# Side-chain replacements in a minibinder against a PaaI family thioesterase

The target was a PaaI family thioesterase from Evansella.

Target sequence: MNQTFKANELVTVVTENRKPPNCDITLNIQPVKAENGIAEAVWQVDEKFINGVGVAMGGYVASAADITMAYAVSSLLESSESFFSINLQTTFHKPVAVGEAVVEAKVEKKGRKVAYLIAEVKQNGKLAATVHSSVMIINNEE

Starting binder: SMSELQREVRKMVSFYEAGDIDAARAKAKQVYDSHLEYFKSGDVSVITADDLVLLLELADEYEDLQEAAQ

Computed backbone of the complex, before any changes:
């Protein structure tokens, strides 16, 4: 079952309660806000994300941010636009444990060809990770 | 060709590193426009992530922060 969205329609997961992409389901993350270049998601950190030393694997933490940033940029896209990640740079401040984490993402700056995204992963009121990403914006009607 | 793309990106980077931002922007726009199908493909493996971000930033059309500060 393919959950493909036009890039600007990803926000309809939030605004219209549409079934999310498989990656959201797999990661157990739910967007709760996606508008005006800002997104927030609730990540229910499951035991399956925990590494051999008892904390969430860093790659999953980065993935939670990446998913949430996609919603943030989607809220600013025209219907003719799509995007591709160029990089994903994560700084880990504190480990993430089983339980609820909150991810907040925003578009720091957007042009017609590139956008810069920032996200924070928080758990129990503490900043666990900061993530930066640059994305290439493609206009499919040029 | 991909070899030509890499050479043109190198010229852009050289202008930028020399501080000739107007020349760097002009080159970035020319490279982007002449290789549009490459960038639209999403397969940008022949240039580094840093160079790609620089190229897109220089070719992009958004408000200059200096123009917004009046």
């Amino acid at each position: 079952m393919n959950q493909t969205f036009k890039a600007n329609e990803l926000v309809t997961v939030v605004t219209e309660n549409r079934k999310p992409p498989n990656c959201d389901i797999t990661l157990n993350i739910q967007p709760v806000k996606a508008e005006n270049g800002i997104a927030e998601a609730v990540w229910q950190v499951d035991e399956k994300f925990i590494n051999g030393v008892g904390v969430a694997m860093g790659g999953y933490v980065a993935s939670a941010a990446d998913i949430t940033m996609a919603y943030a940029v989607s809220s600013l896209l025209e219907s003719s636009e799509s995007f591709f990640s160029i990089n994903l740079q994560t700084t880990f401040h504190k480990p993430v444990a089983v339980g609820e984490a909150v991810v907040e993402a925003k578009v720091e700056k957007k042009g017609r060809k590139v956008a810069y995204l920032i996200a924070e992963v928080k758990q129990n009121g503490k900043l666990a990770a900061t993530v930066h990403s640059s994305v290439m914006i493609i206009n499919n009607e040029e | 060709s991909m070899s030509e793309l890499q050479r043109e990106v190198r010229k852009m980077v050289s202008f930028y590193e020399a501080g000739d931002i107007d020349a760097a922007r002009a080159k970035a726009k020319q490279v982007y426009d002449s290789h549009l199908e490459y960038f639209k493909s999403g397969d940008v493996s022949v240039i580094t992530a840093d160079d790609l971000v620089l190229l897109l930033e220089l070719a992009d059309e958004y408000e200059d922060l200096q123009e917004a500060a009046q």

All structures and binding outcomes here were predicted by computer, and none was measured.

## The strand surface and its neighboring loop

The first candidate was Phe39Met/Leu56Met. In the binder, Phe39 on helix 2 had rested against target Met136, and Leu56 on helix 3 against Lys113, Val114 and Met136. The result was a large predicted loss, with no reliable binding pose. Methionine keeps the hydrophobicity, so its shape or flexibility may have been the problem.

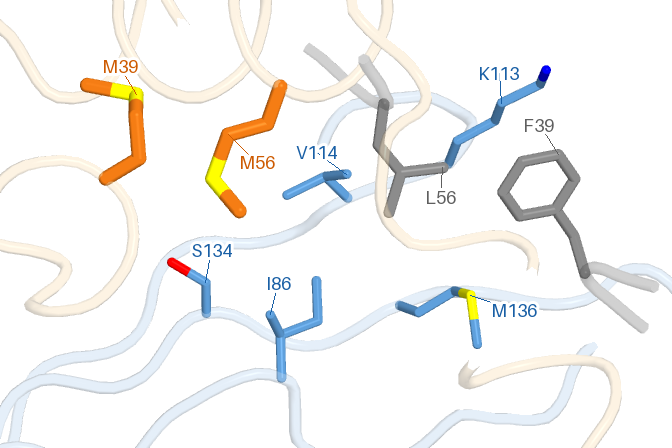
Phe39Met/Leu56Met near Val114 and Met136, with old side chains gray, new ones orange and target residues blue. Dashes in these pictures mark polar contacts in a single prediction; the text goes by what most predictions agree on, which may be fewer bonds.

Lys11Glu reversed a charge on binder helix 1, at a position without lasting target contact. It was predicted to be helpful and was carried into the parent sequence. Glu11 also stayed clear, so direct contacts did not explain the gain. A more negative binder might suit the target loop bearing Arg112 and Lys113.

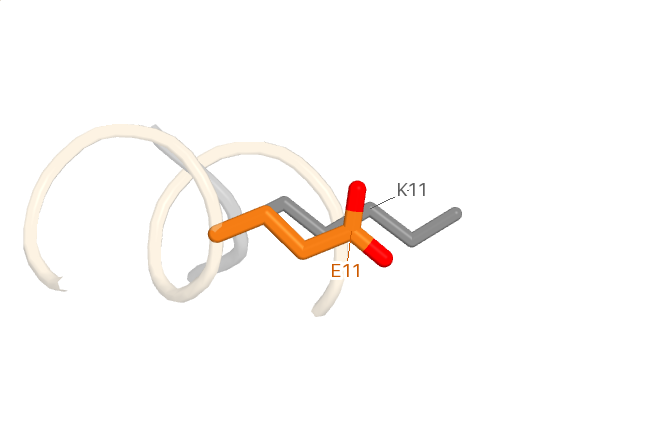
Lys11Glu, with no target residue close enough to show.

Phe39Ile/Glu63Ser changed the ring against Met136 and a helix 3 carboxylate that formed salt bridges with target Arg112 and Lys113. The pair was predicted to be very harmful, leaving no dependable pose. Lost aromatic packing, lost charge or both could have been responsible.

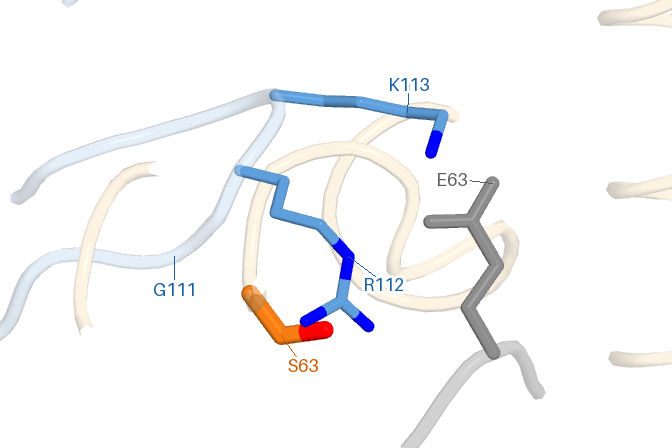
Glu63Ser overlaid on the parent pose, beside target Arg112 and Lys113.

Leu56Met was then tried alone, at the binder position touching Lys113, Val114 and Met136. A large predicted loss followed, and the model could not place the binder with confidence. This replacement was therefore damaging even with Phe39 intact, perhaps because the site fits leucine's particular shape.

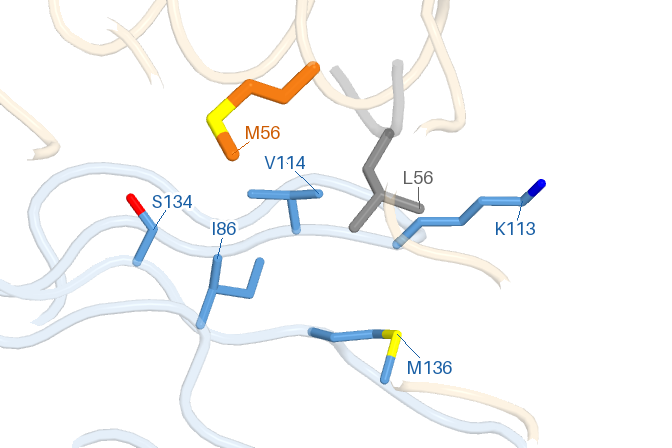
Leu56Met among target Lys113, Val114 and Met136.

Asp60Gly/Asp64Gly removed two acids from helix 3. Asp60 had hydrogen-bonded to the target backbone at Arg112, Lys113 and Val114 and paired with the Lys113 charge, while Asp64 had paired with Arg112. The predicted loss was severe, and no convincing complex formed. Glycine cannot replace those side-chain bonds and probably weakened the helix too.

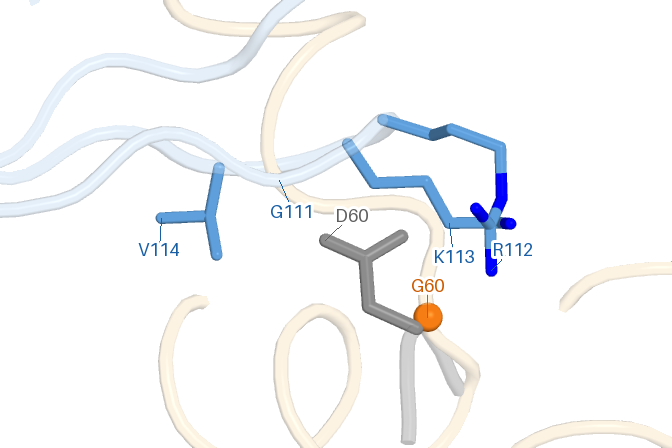
Asp60Gly overlaid on the parent pose, beside target Gly111, Arg112, Lys113 and Val114.

Leu56Ile/Glu63Tyr altered both the leucine over Val114 and Met136 and the glutamate bridging Arg112 and Lys113. This was predicted to be highly harmful, and the pose became uncertain. Isoleucine branches closer to the backbone and tyrosine lacks the charge, but their effects could not be separated.

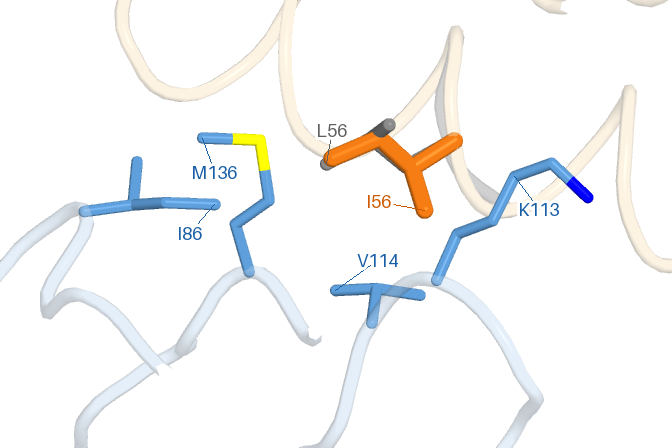
Leu56Ile overlaid on the parent pose, near target Val114 and Met136.

## Around target Ile86 and Lys113

Binder Leu52, on helix 3, had lain against Ile86 on a target strand. Leu52His brought a large predicted loss, with no trustworthy pose. A flat, polar imidazole was probably a poor partner for that aliphatic side chain.

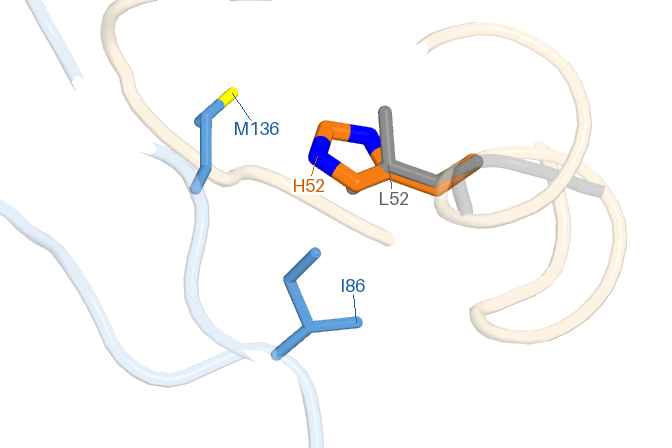
Leu52His overlaid on the parent pose, near target Ile86 and Met136.

Tyr32Asn shortened a helix 2 residue that had leaned on target Lys113. It was predicted to be strongly harmful, and the binder found no clear placement. An aromatic ring can cover the hydrocarbon stem of lysine, which the small amide likely could not do.

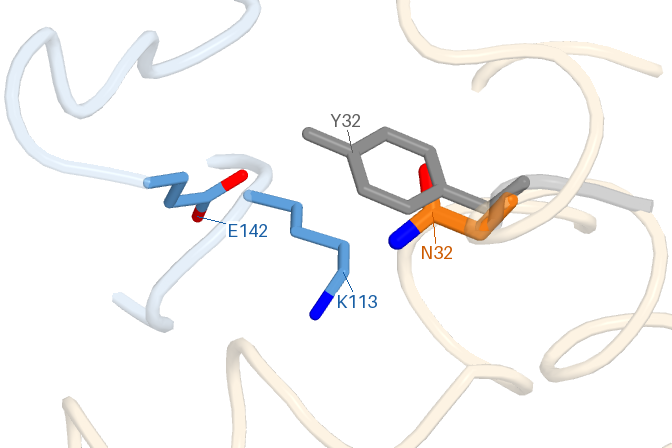
Tyr32Asn overlaid on the parent pose, near target Lys113 and Glu142.

Glu63Pro replaced the binder's salt-bridge partner for Arg112 and Lys113. The predicted loss was large, again without a reliable pose. Proline both removes the charge and interrupts helical hydrogen bonding, so this did not isolate the value of the salt bridges.

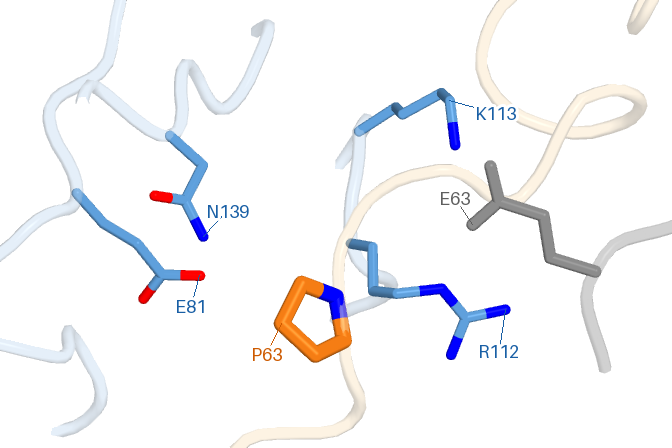
Glu63Pro overlaid on the parent pose, beside target Arg112 and Lys113.

Leu52Pro returned to the binder's contact with Ile86. It too was predicted to be very harmful, with the complex left unresolved. Like histidine, proline presumably failed to reproduce leucine's packing, and it may also have distorted helix 3.

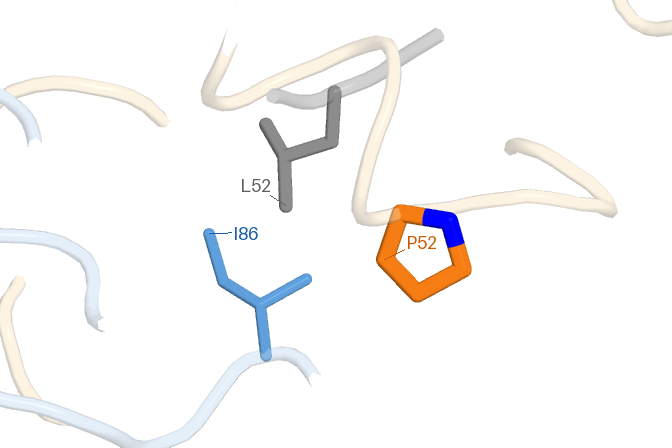
Leu52Pro overlaid on the parent pose, beside target Ile86.

Leu56Phe/Glu63Tyr put rings in place of the leucine touching Lys113, Val114 and Met136 and the glutamate paired with Arg112 and Lys113. The outcome was a large predicted loss, although a pose survived. Phe56 kept leucine's partners and reached Ile86, while Tyr63 lay against Arg112 and Lys113 without salt bridges. Binder Tyr32 gained a hydrogen bond to Glu142, and binder Glu67 a salt bridge to Arg112. These additions may not have offset the missing charge or a strained fit at position 56.

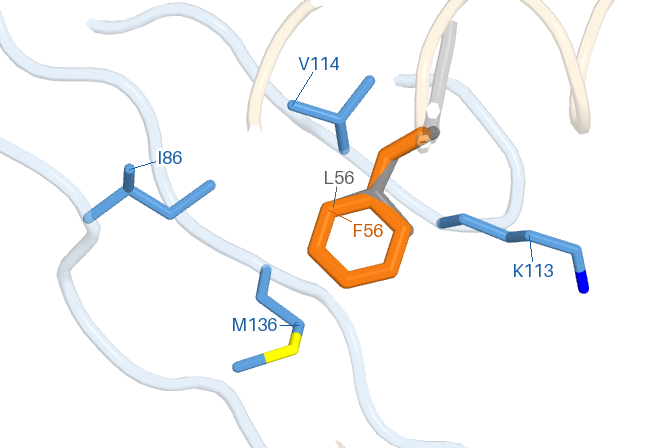
Leu56Phe among target Ile86, Lys113, Val114 and Met136.

Leu52Glu/Val53Asn made neighboring binder residues polar. Both had touched Ile86, and Val53 had also met target Tyr116. A heavy predicted loss resulted, with no credible pose. Covering this hydrophobic patch with polar groups would likely cost them their water without supplying new partners.

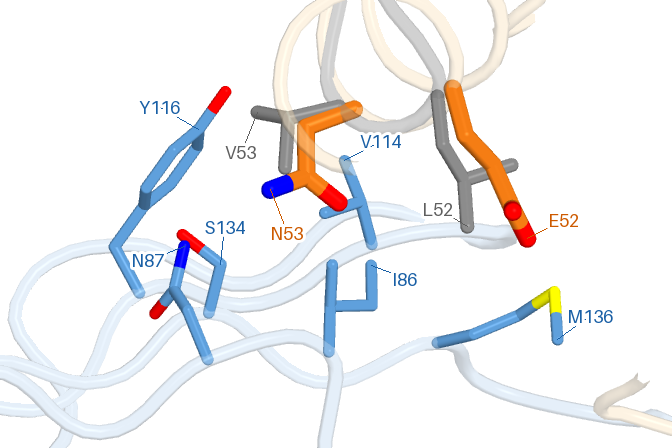
Leu52Glu/Val53Asn overlaid on the parent pose, near target Ile86 and Tyr116.

Leu52Ile/Ala59Arg changed the binder's leucine on Ile86 and its small alanine against Lys113. Together they were predicted to be very harmful, and no firm placement emerged. Arginine may have crowded and repelled the basic loop, though isoleucine's different branching could also have mattered.

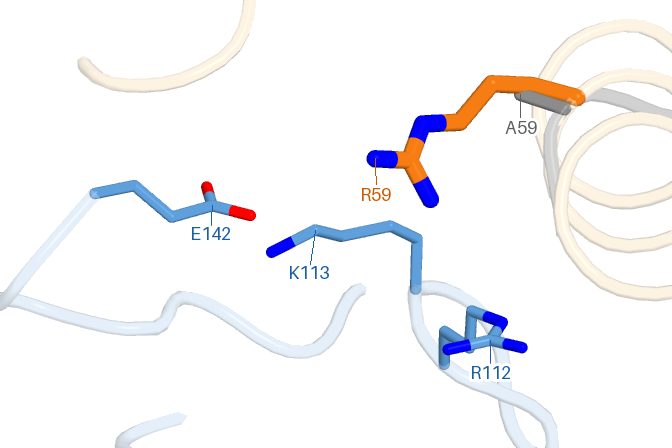
Ala59Arg near target Arg112, Lys113 and Glu142.

## Helix 2 and the far end of helix 3

Tyr32Phe/Phe39His exchanged the binder's rings on Lys113 and Met136. This gave a predicted loss, though a milder one than the earlier losses. Phe32 still touched Lys113, but the pose shifted, His39 lay on Ile138 instead of Met136, and binder Lys40 lost its packing with Ile138. The polar histidine seemed the likelier cause, but the missing tyrosine hydroxyl was not tested alone.

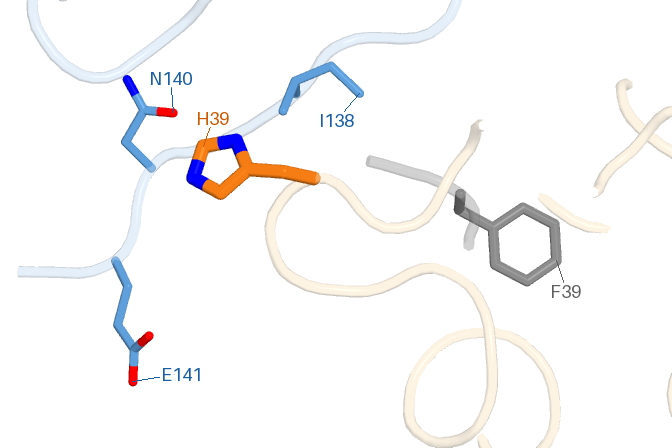
Phe39His near target Ile138, Asn140 and Glu141, with the parent binder overlaid on the new pose.

Leu36Ile/Asp64Glu involved a helix 2 leucine that only grazed target Glu142 and the aspartate paired with Arg112. It produced a predicted gain, and both replacements joined Glu11 in the parent sequence. Neither new residue held a steady contact, while binder Glu67 picked up a salt bridge to Arg112. Glutamate favors helices more than aspartate does and may have steadied this end of helix 3, but neither replacement could be credited alone.

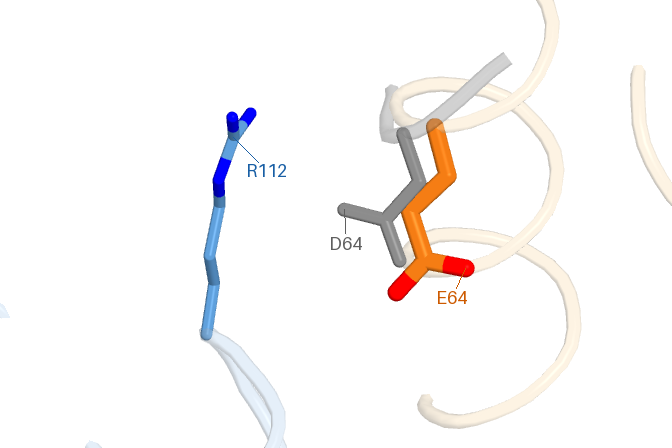
Asp64Glu near target Arg112.

Leu65Gln changed a helix 3 residue that had no persistent contact with the target. It was predicted to be harmless, with about the same outcome as the parent sequence, and was not kept. Gln65 likewise stayed off the target, which probably explained the tolerance.

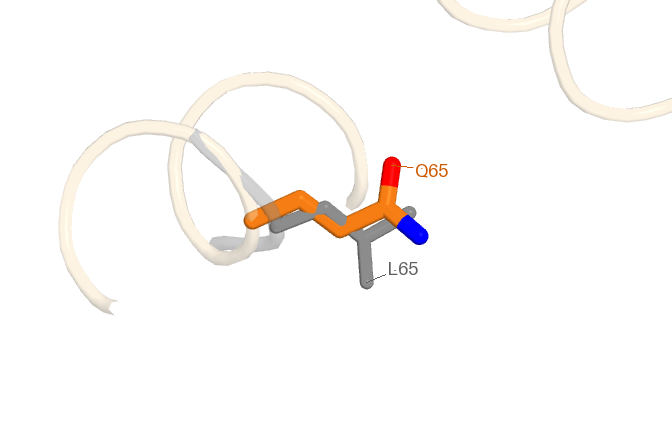
Leu65Gln, with no target residue near enough to draw.

Phe39Val/Glu63Asp shortened the binder side chains reaching Met136 and the Arg112 and Lys113 pair. The predicted loss was large. Neither Val39 nor Asp63 maintained a contact, the pose moved, and binder Asp60 came away from Gly111. Since the negative charge was preserved, insufficient reach at one or both positions was a plausible cause.

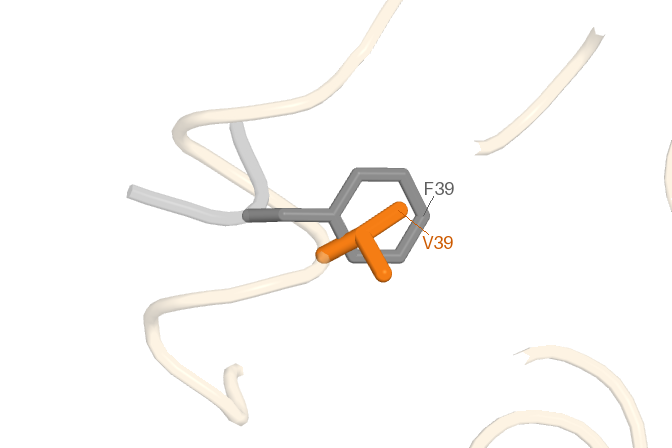
Phe39Val, with the parent binder overlaid on the new pose and no target residue close enough to show.

## What the target wants from a binder

The best design carried Lys11Glu/Leu36Ile/Asp64Glu. It showed a large predicted gain over the starting binder and a confidently modelled interface.

Its sequence: SMSELQREVREMVSFYEAGDIDAARAKAKQVYDSHIEYFKSGDVSVITADDLVLLLELADEYEELQEAAQ

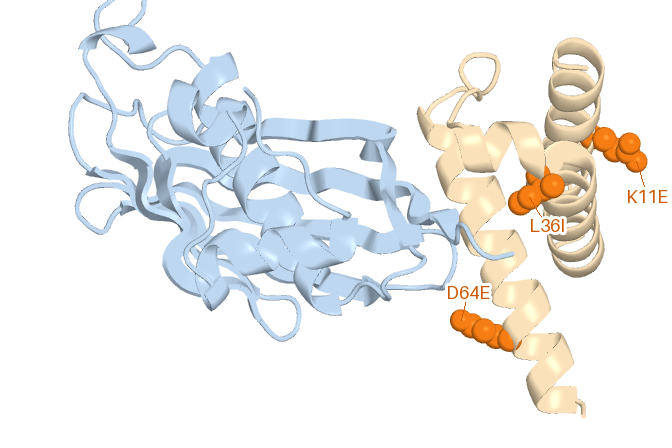
The final complex, with the target pale blue, the binder pale orange and side chains that differ from the start as orange spheres.

The predictions favor closely fitted hydrophobic side chains over the target strands: binder Leu52 and Val53 on Ile86, Leu56 on Val114 and Met136, and Phe39 on Met136. Evidence was most direct for the leucines, where single replacements brought large predicted losses. Phe39 and Val53 were only changed in combination. Binder Glu57, hydrogen-bonded to Tyr116, and Lys40, contacting Ile138 and the Glu142 backbone, went untested.

At the target's basic loop, the predictions favor acids with the right reach: Asp60 against the backbone and Lys113, Glu63 bridging Arg112 and Lys113, and Glu67 meeting Arg112. They also favor an aromatic ring at binder position 32 and, less certainly, a small residue at 59, both against Lys113.

The models argue against polar groups on the hydrophobic patch, proline or glycine at helix 3 contacts, and shortening or neutralizing Glu63. Even conservative replacements within the interface fared poorly, while the predicted gains came from positions at its edge or away from it.